# Tuning a minibinder against aspartyl-tRNA amidotransferase

The target is aspartyl-tRNA amidotransferase, or possibly one domain of it: MSLRKQIMDDLKAAMKAGQSDKVSQIRGITAKIKDLDVAARASGAEVADPDIISALRSMIKSRTESAKMYRDGGRPELAENEEGEIATIQSYLPPELSEGTLKAAIEEAVKATGAASMKDMGKVMGVLKERFGADLDPAKASGLVKARLSA

The starting design is a 90-residue minibinder: SLEGLSPETRRAVERARRRVARRAREYRRRIRRGGRGVLTRAEREEFDEALDELVDILLEEPDLSDEDRRYIYRLAMEFAREMRELIRRQ

Computed backbone of the complex, before any changes:
Amino acid sequence: MSLRKQIMDDLKAAMKAGQSDKVSQIRGITAKIKDLDVAARASGAEVADPDIISALRSMIKSRTESAKMYRDGGRPELAENEEGEIATIQSYLPPELSEGTLKAAIEEAVKATGAASMKDMGKVMGVLKERFGADLDPAKASGLVKARLSA
Amino acid sequence: SLEGLSPETRRAVERARRRVARRAREYRRRIRRGGRGVLTRAEREEFDEALDELVDILLEEPDLSDEDRRYIYRLAMEFAREMRELIRRQ
């Protein structure tokens, strides 16, 4: 079952169950998918599951930053709303690669490519993307690769 | 408001609204005449199909404005709430 269909089915189920918070959270996801569809139509592309996963990861990053801002500003109730949305979005993502798994894979990729500096970032990221596919969060991986290559 | 919808989308929304309204009237008439307050399988399917159509429009219509999206979303929520209320009365 495609991710789009899973999200649509969950929206309908939440509506029928009267779960207003869940409906609001999934509505945010469907709005993002619509934005992707509009952009893809302009370029003649089609939105697939990997595109949706990438957008969901971006949404989580944005909401994590907002939650931190709300907590730092003494607005914990608003931070909790962001965290609830994050939990719902995460339920549609592949299981997160542990930091240990990712760091070990980065060491292997560095050895395989002979990477020595930031000039080699693309080579390392290419190896990781080939190995993990959609399970890899590129933003998280690039941060760890950058830290490794800058040490 | 339906004024911001394309003609095709408006027809689909009106079709869904009419289906729900018809079944709600039939159910209420049956109750007034002393019938049992149980939705039939066909009645439940009619509500489900109308809700599915509205959600499909929300996800698949390429030219849906933000205003139209909000209207269709509210209508879908209204249908779902009405269905829950009819079931609860059983």

The site is mostly helical. The target offers nonpolar side chains, including M8, L11, M15 and V23, among the positively charged K12, K16, R27, K34 and R41. The binder faces them with its second and third helices and the connecting loop. All structures and binding effects here are computed, not measured in a laboratory.

Each mutant is built from and compared with the working design, meaning the best one so far.

## 1. V55K

Can I order V55K without worrying about losing binding?

Prediction: No, binding likely drops.

Binder V55, on helix 2, nestles against target M8, L11 and K12. Lysine probably brings an unwelcome charge into this largely nonpolar spot, though the mutant has no reliable bound structure to check. Valine stays.

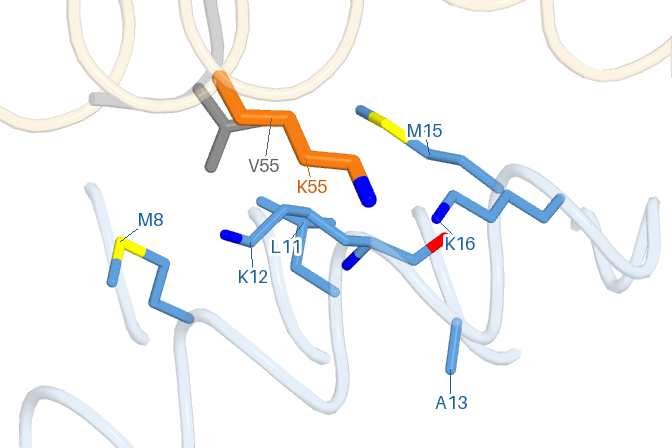
V55K overlaid on the earlier pose, with the old side chain gray, the new one orange and target residues, including M8, L11 and K12, blue. Dashes in these pictures mark polar contacts in a single prediction; some don't hold up in repeat predictions, and the text doesn't count them.

## 2. L2M and L51I

Is L2M with L51I likely to harm binding?

Prediction: No, it is likely beneficial.

On binder helix 2, L51 touches target M15 and K16, whereas I51 touches only K16. Binder D52 also loses its salt bridge to target K12, and loop position 2 makes no consistent contact either way. These contacts do not explain the gain. Both mutations join the working design.

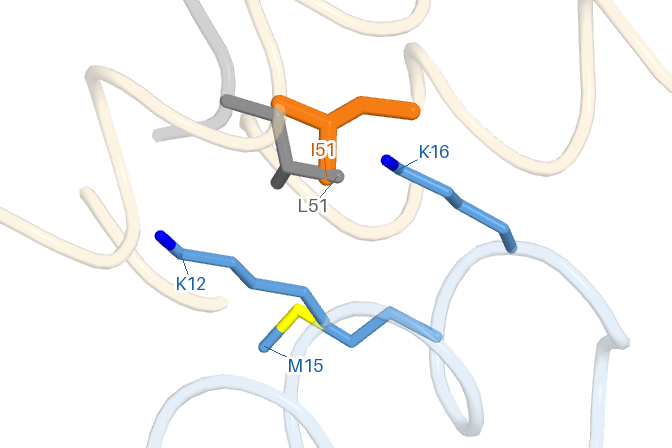
L51I beside target K12, M15 and K16.

## 3. I51D and M83D

Assume I51D and M83D are introduced. Is binding predicted to drop?

Prediction: Yes, sharply.

Binder I51 and M83, on helices 2 and 3, both lean against target K16. Aspartate might seem a natural partner for lysine, but it offers little surface to lysine's hydrocarbon stem. That may be why no convincing complex emerges. Neither mutation is kept.

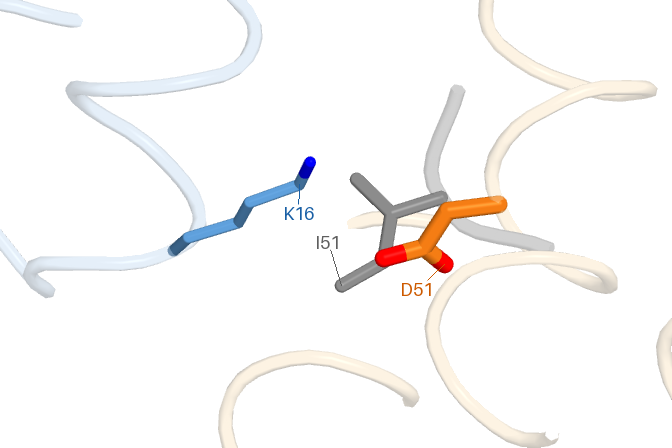
I51D overlaid on the earlier pose, beside target K16.

## 4. D56P and L59A

Does the D56P, L59A mutant retain, exceed or fall short of the working design's binding?

Prediction: It falls far short.

On binder helix 2, D56 forms a salt bridge with target K12, and L59 meets target M8 and T30. Proline removes the charge and tends to disrupt helices, while alanine has little reach. Either could be responsible, and the mutant's placement is uncertain. Both are dropped.

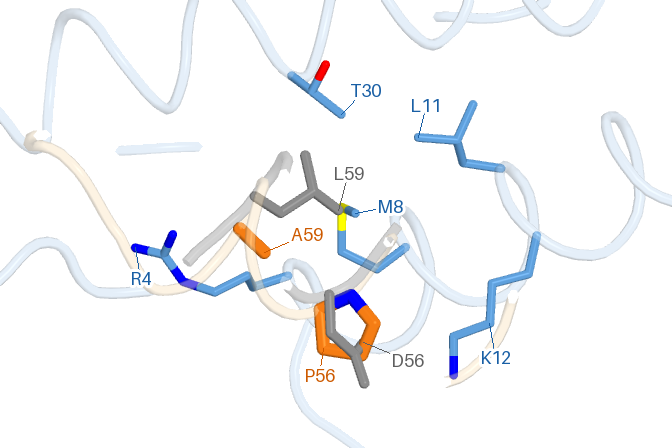
L59A and D56P with target R4, M8, L11, K12 and T30.

## 5. I51S, D52L and V55D

What is the likely effect of I51S, D52L and V55D together?

Prediction: A large loss in binding.

Along binder helix 2, I51 touches target K16, D52 pairs with that lysine's charge, and V55 rests on target L11, K12 and M15. The mutations invert this pattern of polar and nonpolar residues, plausibly spoiling the match. No dependable bound arrangement results, and the set is discarded.

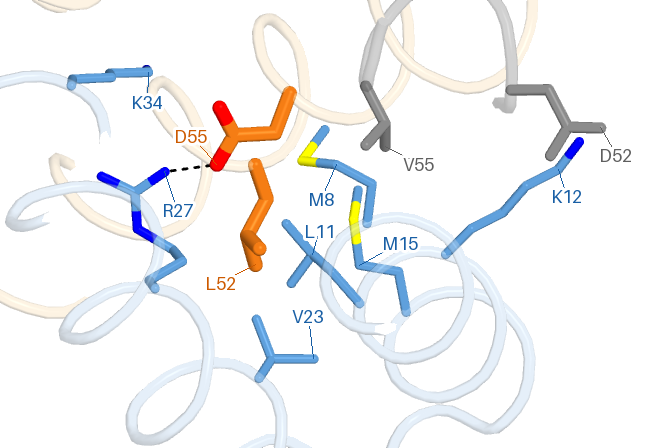
V55D and D52L with target residues including L11, K12 and M15.

## 6. I51E, E60I and Y73I

I51E, E60I and Y73I: keep or toss?

Prediction: Toss; binding is expected to worsen greatly.

Binder Y73, on helix 3, spreads across target M15, V23 and R27. Binder I51 meets target K16, while E60 only grazes target M8. Losing the ring and charging position 51 are both plausible costs, but the mutant cannot be placed reliably, and the effects cannot be separated.

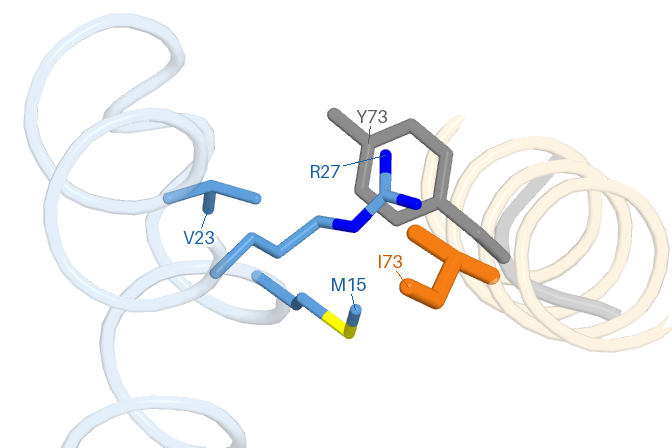
Y73I overlaid on the earlier pose, with target M15, V23 and R27.

## 7. L59F

Can I order L59F without putting binding at risk?

Prediction: Yes, binding should improve.

Phenylalanine keeps leucine's contacts with target M8 and T30 and extends to R4 and I7. The larger ring appears to cover surface that leucine leaves unused. Binder Y73 also trades target V23 for L11 and a hydrogen bond to T30, while the backbone of binder P62 loses a hydrogen bond to target K34. L59F is carried forward.

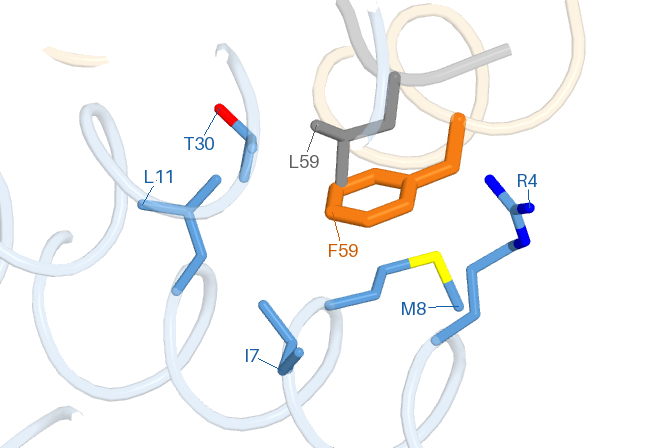
L59F with target R4, I7, M8, L11 and T30.

## 8. R69E, F79I and I87L

Are R69E, F79I and I87L together likely to be harmful to binding?

Prediction: No, they likely help.

All three lie on binder helix 3. R69 puts a positive charge beside target K34, whereas E69 keeps the contact and forms a salt bridge. Binder D48 also gains a salt bridge to target K16. Positions 79 and 87 have no lasting target contact before or after, so the charge reversal is the likeliest explanation, though it is not tested alone. All three enter the working design.

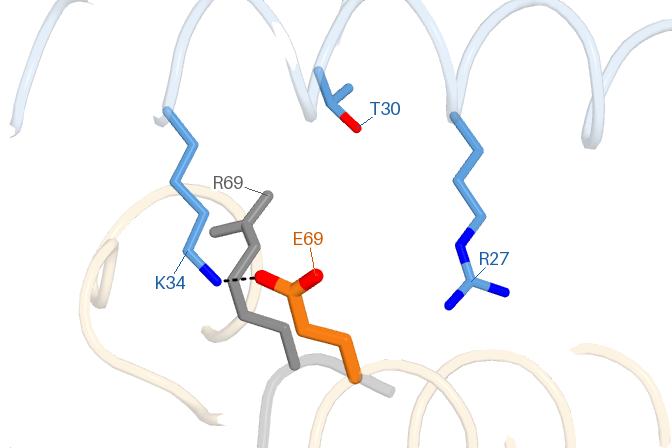
R69E with target R27, T30 and K34.

## 9. Y73W and R84Y

Suppose Y73W and R84Y are introduced. Is binding predicted to drop?

Prediction: Yes, it is expected to fall.

Binder W73 still touches target L11 and R27, but lacks tyrosine's contacts with M15 and V23 and its hydrogen bond to T30. Farther along helix 3, position 84 shifts its hydrogen bonding from the backbone of target M15 to that of A17 and G18. Other losses include binder D48's salt bridge. Either ring may disturb the fit, and neither is adopted.

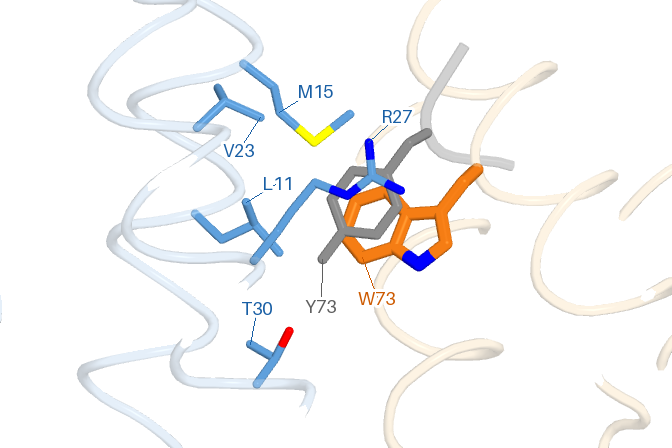
Y73W with target L11, M15, V23, R27 and T30.

## 10. D56A, L58F and M77Y

Does a mutant with D56A, L58F and M77Y match, exceed or fall short of the working design?

Prediction: Its binding falls far short.

On binder helix 2, F58 makes fuller contact with target L11 than leucine does, but A56 cannot form the salt bridge to target K12. On helix 3, M77 lies against target M15 and V23, whereas Y77 merely brushes S20. The losses seem to outweigh the gain, so the working design stands.

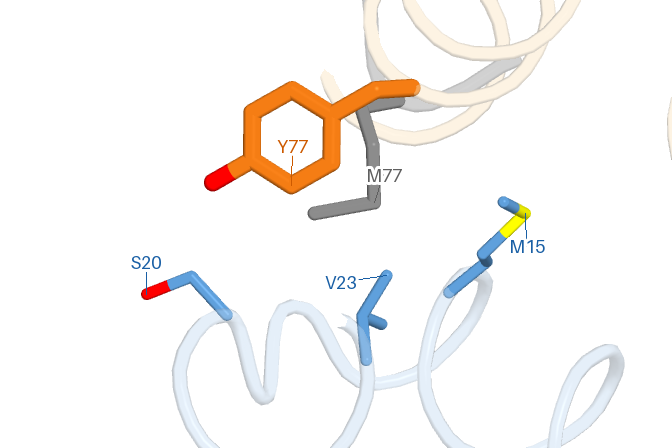
M77Y with target M15, S20 and V23.

## 11. I51E

What is the likely effect of I51E alone?

Prediction: A large loss in binding.

In the current working design, binder I51 touches both target M15 and K16. Glutamate keeps only K16 and forms no salt bridge with it, while binder M83 loses its own contact with that lysine. This single mutation suggests that position 51 needs nonpolar surface despite the nearby positive charge. Isoleucine stays.

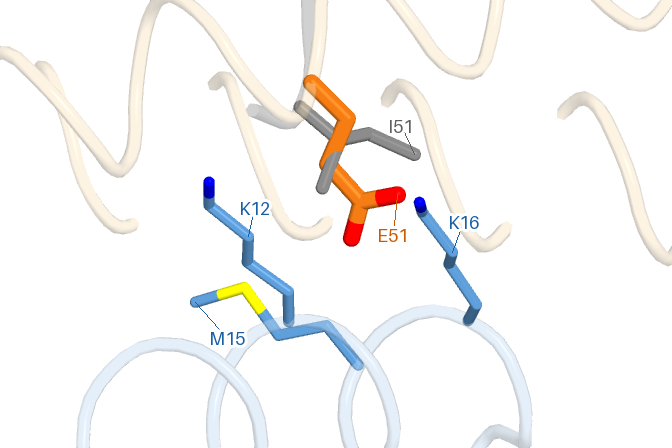
I51E beside target K12, M15 and K16.

## 12. D52Y, L64Q and Y73I

D52Y, L64Q and Y73I: keep or toss, binding-wise?

Prediction: Toss; modelled binding is much worse.

Binder position 52 gives up its salt bridge to target K16, and loop position 64 loses its backbone hydrogen bond to target K34. Binder I73 reaches target M15 and R27 but not L11, V23 or T30. The damage is spread across the interface, so several mutations may contribute.

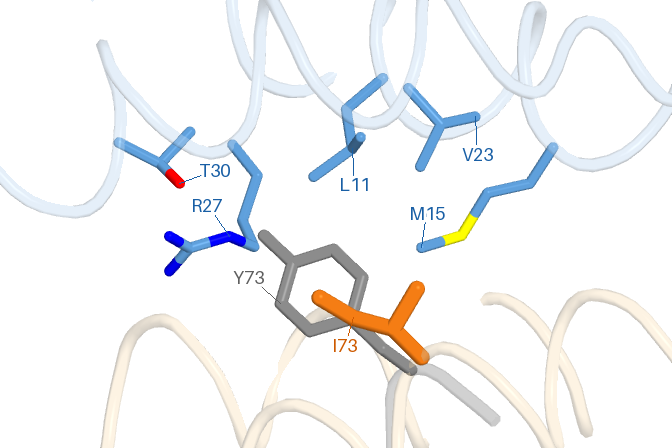
Y73I with target L11, M15, V23, R27 and T30.

## 13. I51E and M77S

Can I order I51E with M77S and count on keeping binding?

Prediction: No, binding likely drops steeply.

Binder E51 again loses target M15. The short S77 only skims that methionine and misses target V23, and binder V55 and A76 lose M15 too. The nonpolar cluster appears to loosen, but I51E is already very costly alone, so serine's share is unclear. Both are set aside.

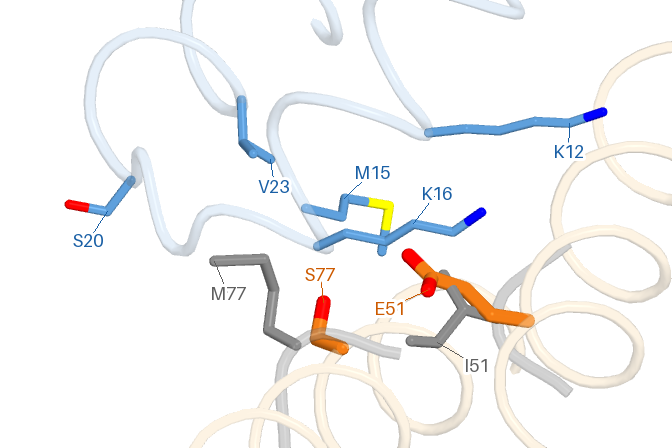
I51E and M77S with target K12, M15, K16, S20 and V23.

## 14. D56E, F59E and Y73L

Is combining D56E, F59E and Y73L likely to harm binding?

Prediction: Yes, it is likely harmful.

Binder E56 preserves the salt bridge to target K12. However, E59 loses target R4 and I7, and L73 loses target L11, V23 and the hydrogen bond to T30. Removing the broad aromatic rings is a reasonable explanation, and the working design is unchanged.

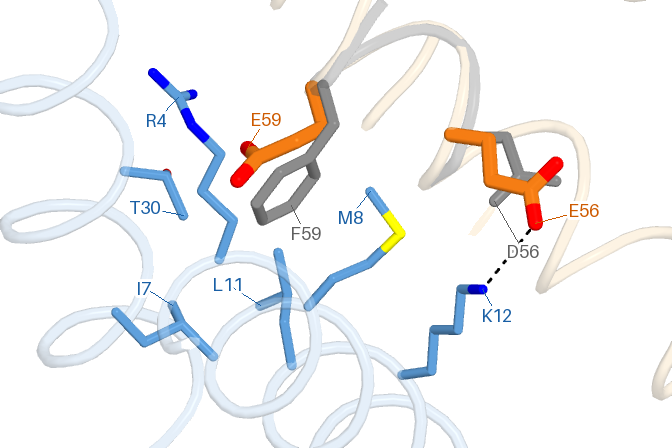
F59E and D56E with target residues including R4, I7, M8 and K12.

## 15. F59Q and E69Y

If F59Q and E69Y are introduced, is binding predicted to drop?

Prediction: Yes, it is expected to weaken.

Binder Q59, like glutamate, holds target M8 and T30 but misses R4 and I7. Binder Y69 forfeits the salt bridge to target K34 and hydrogen-bonds to target T30, while binder Y73 loses its bond to that threonine. The new bond may therefore just replace an old one. Neither mutation is kept.

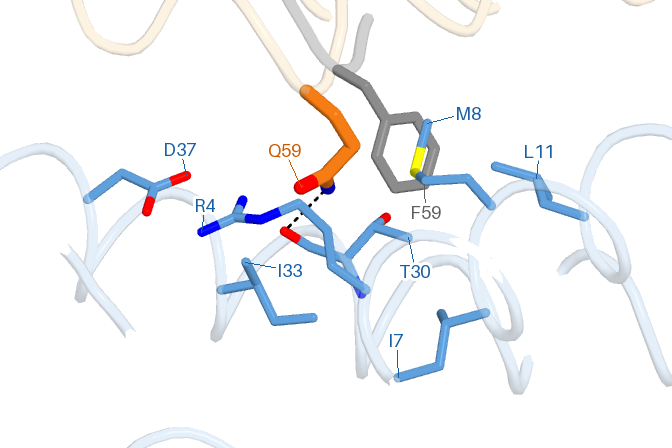
F59Q with target residues including R4, I7, M8 and T30.

## 16. A76V

Does the A76V mutant retain, exceed or fall short of the working design's binding?

Prediction: It falls short by a wide margin.

On binder helix 3, both alanine and valine touch target M15. With valine, however, binder V55 loses target L11 and M15. The branched side chain probably crowds a tight space and displaces its neighbours. Alanine stays.

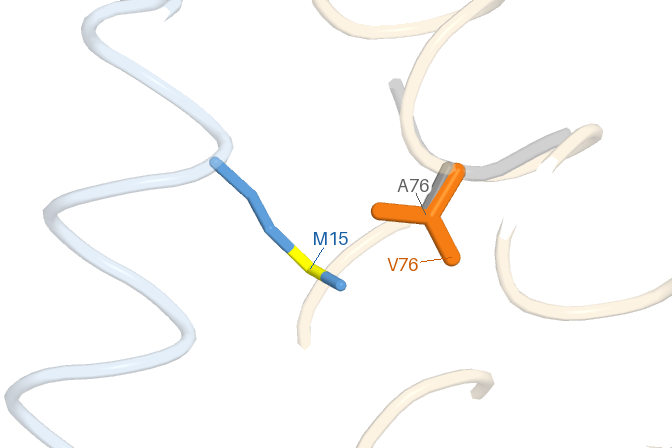
A76V beside target M15.

## What this target wants

The best design is mutant 8, which carries L2M, L51I, L59F, R69E, F79I and I87L. It is predicted to bind far better than the start, and its interface is modelled with confidence.

Its sequence is: SMEGLSPETRRAVERARRRVARRAREYRRRIRRGGRGVLTRAEREEFDEAIDELVDILFEEPDLSDEDERYIYRLAMEIAREMRELLRRQ

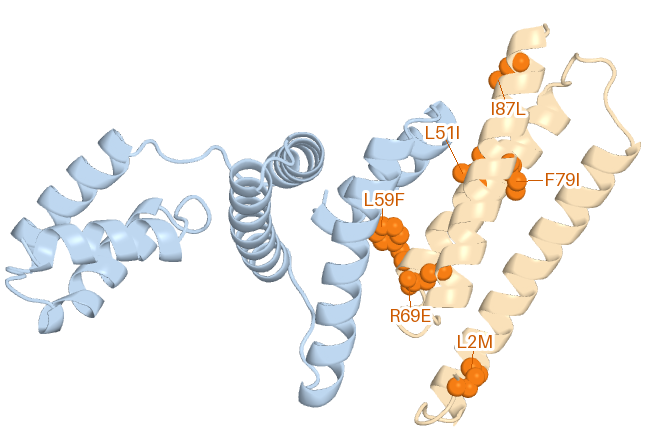
The final complex, with the target pale blue, the binder pale orange and side chains that differ from the start as orange spheres.

The predictions favor a closely fitted nonpolar centre around target M15, formed by binder I51, V55, M77 and a small A76. Aromatic rings extend it: binder F59 reaches target R4 and I7, while binder Y73 spans the patch and hydrogen-bonds to target T30. Single mutations support the choices at 51, 55, 59 and 76, whereas those at 73 and 77 rest on combined changes.

Around this centre, the models favor acidic residues facing the target's positive charges. Binder D48 and D52 pair with target K16, D56 with K12, D63 with R41 and E69 with K34. Binder R84 adds a hydrogen bond to the target's backbone.

The predictions argue against charge at binder positions 51 and 55 and extra bulk at 76. Less directly, they also disfavor proline at 56, small or polar residues at 59, and the replacements tried for Y73 and M77.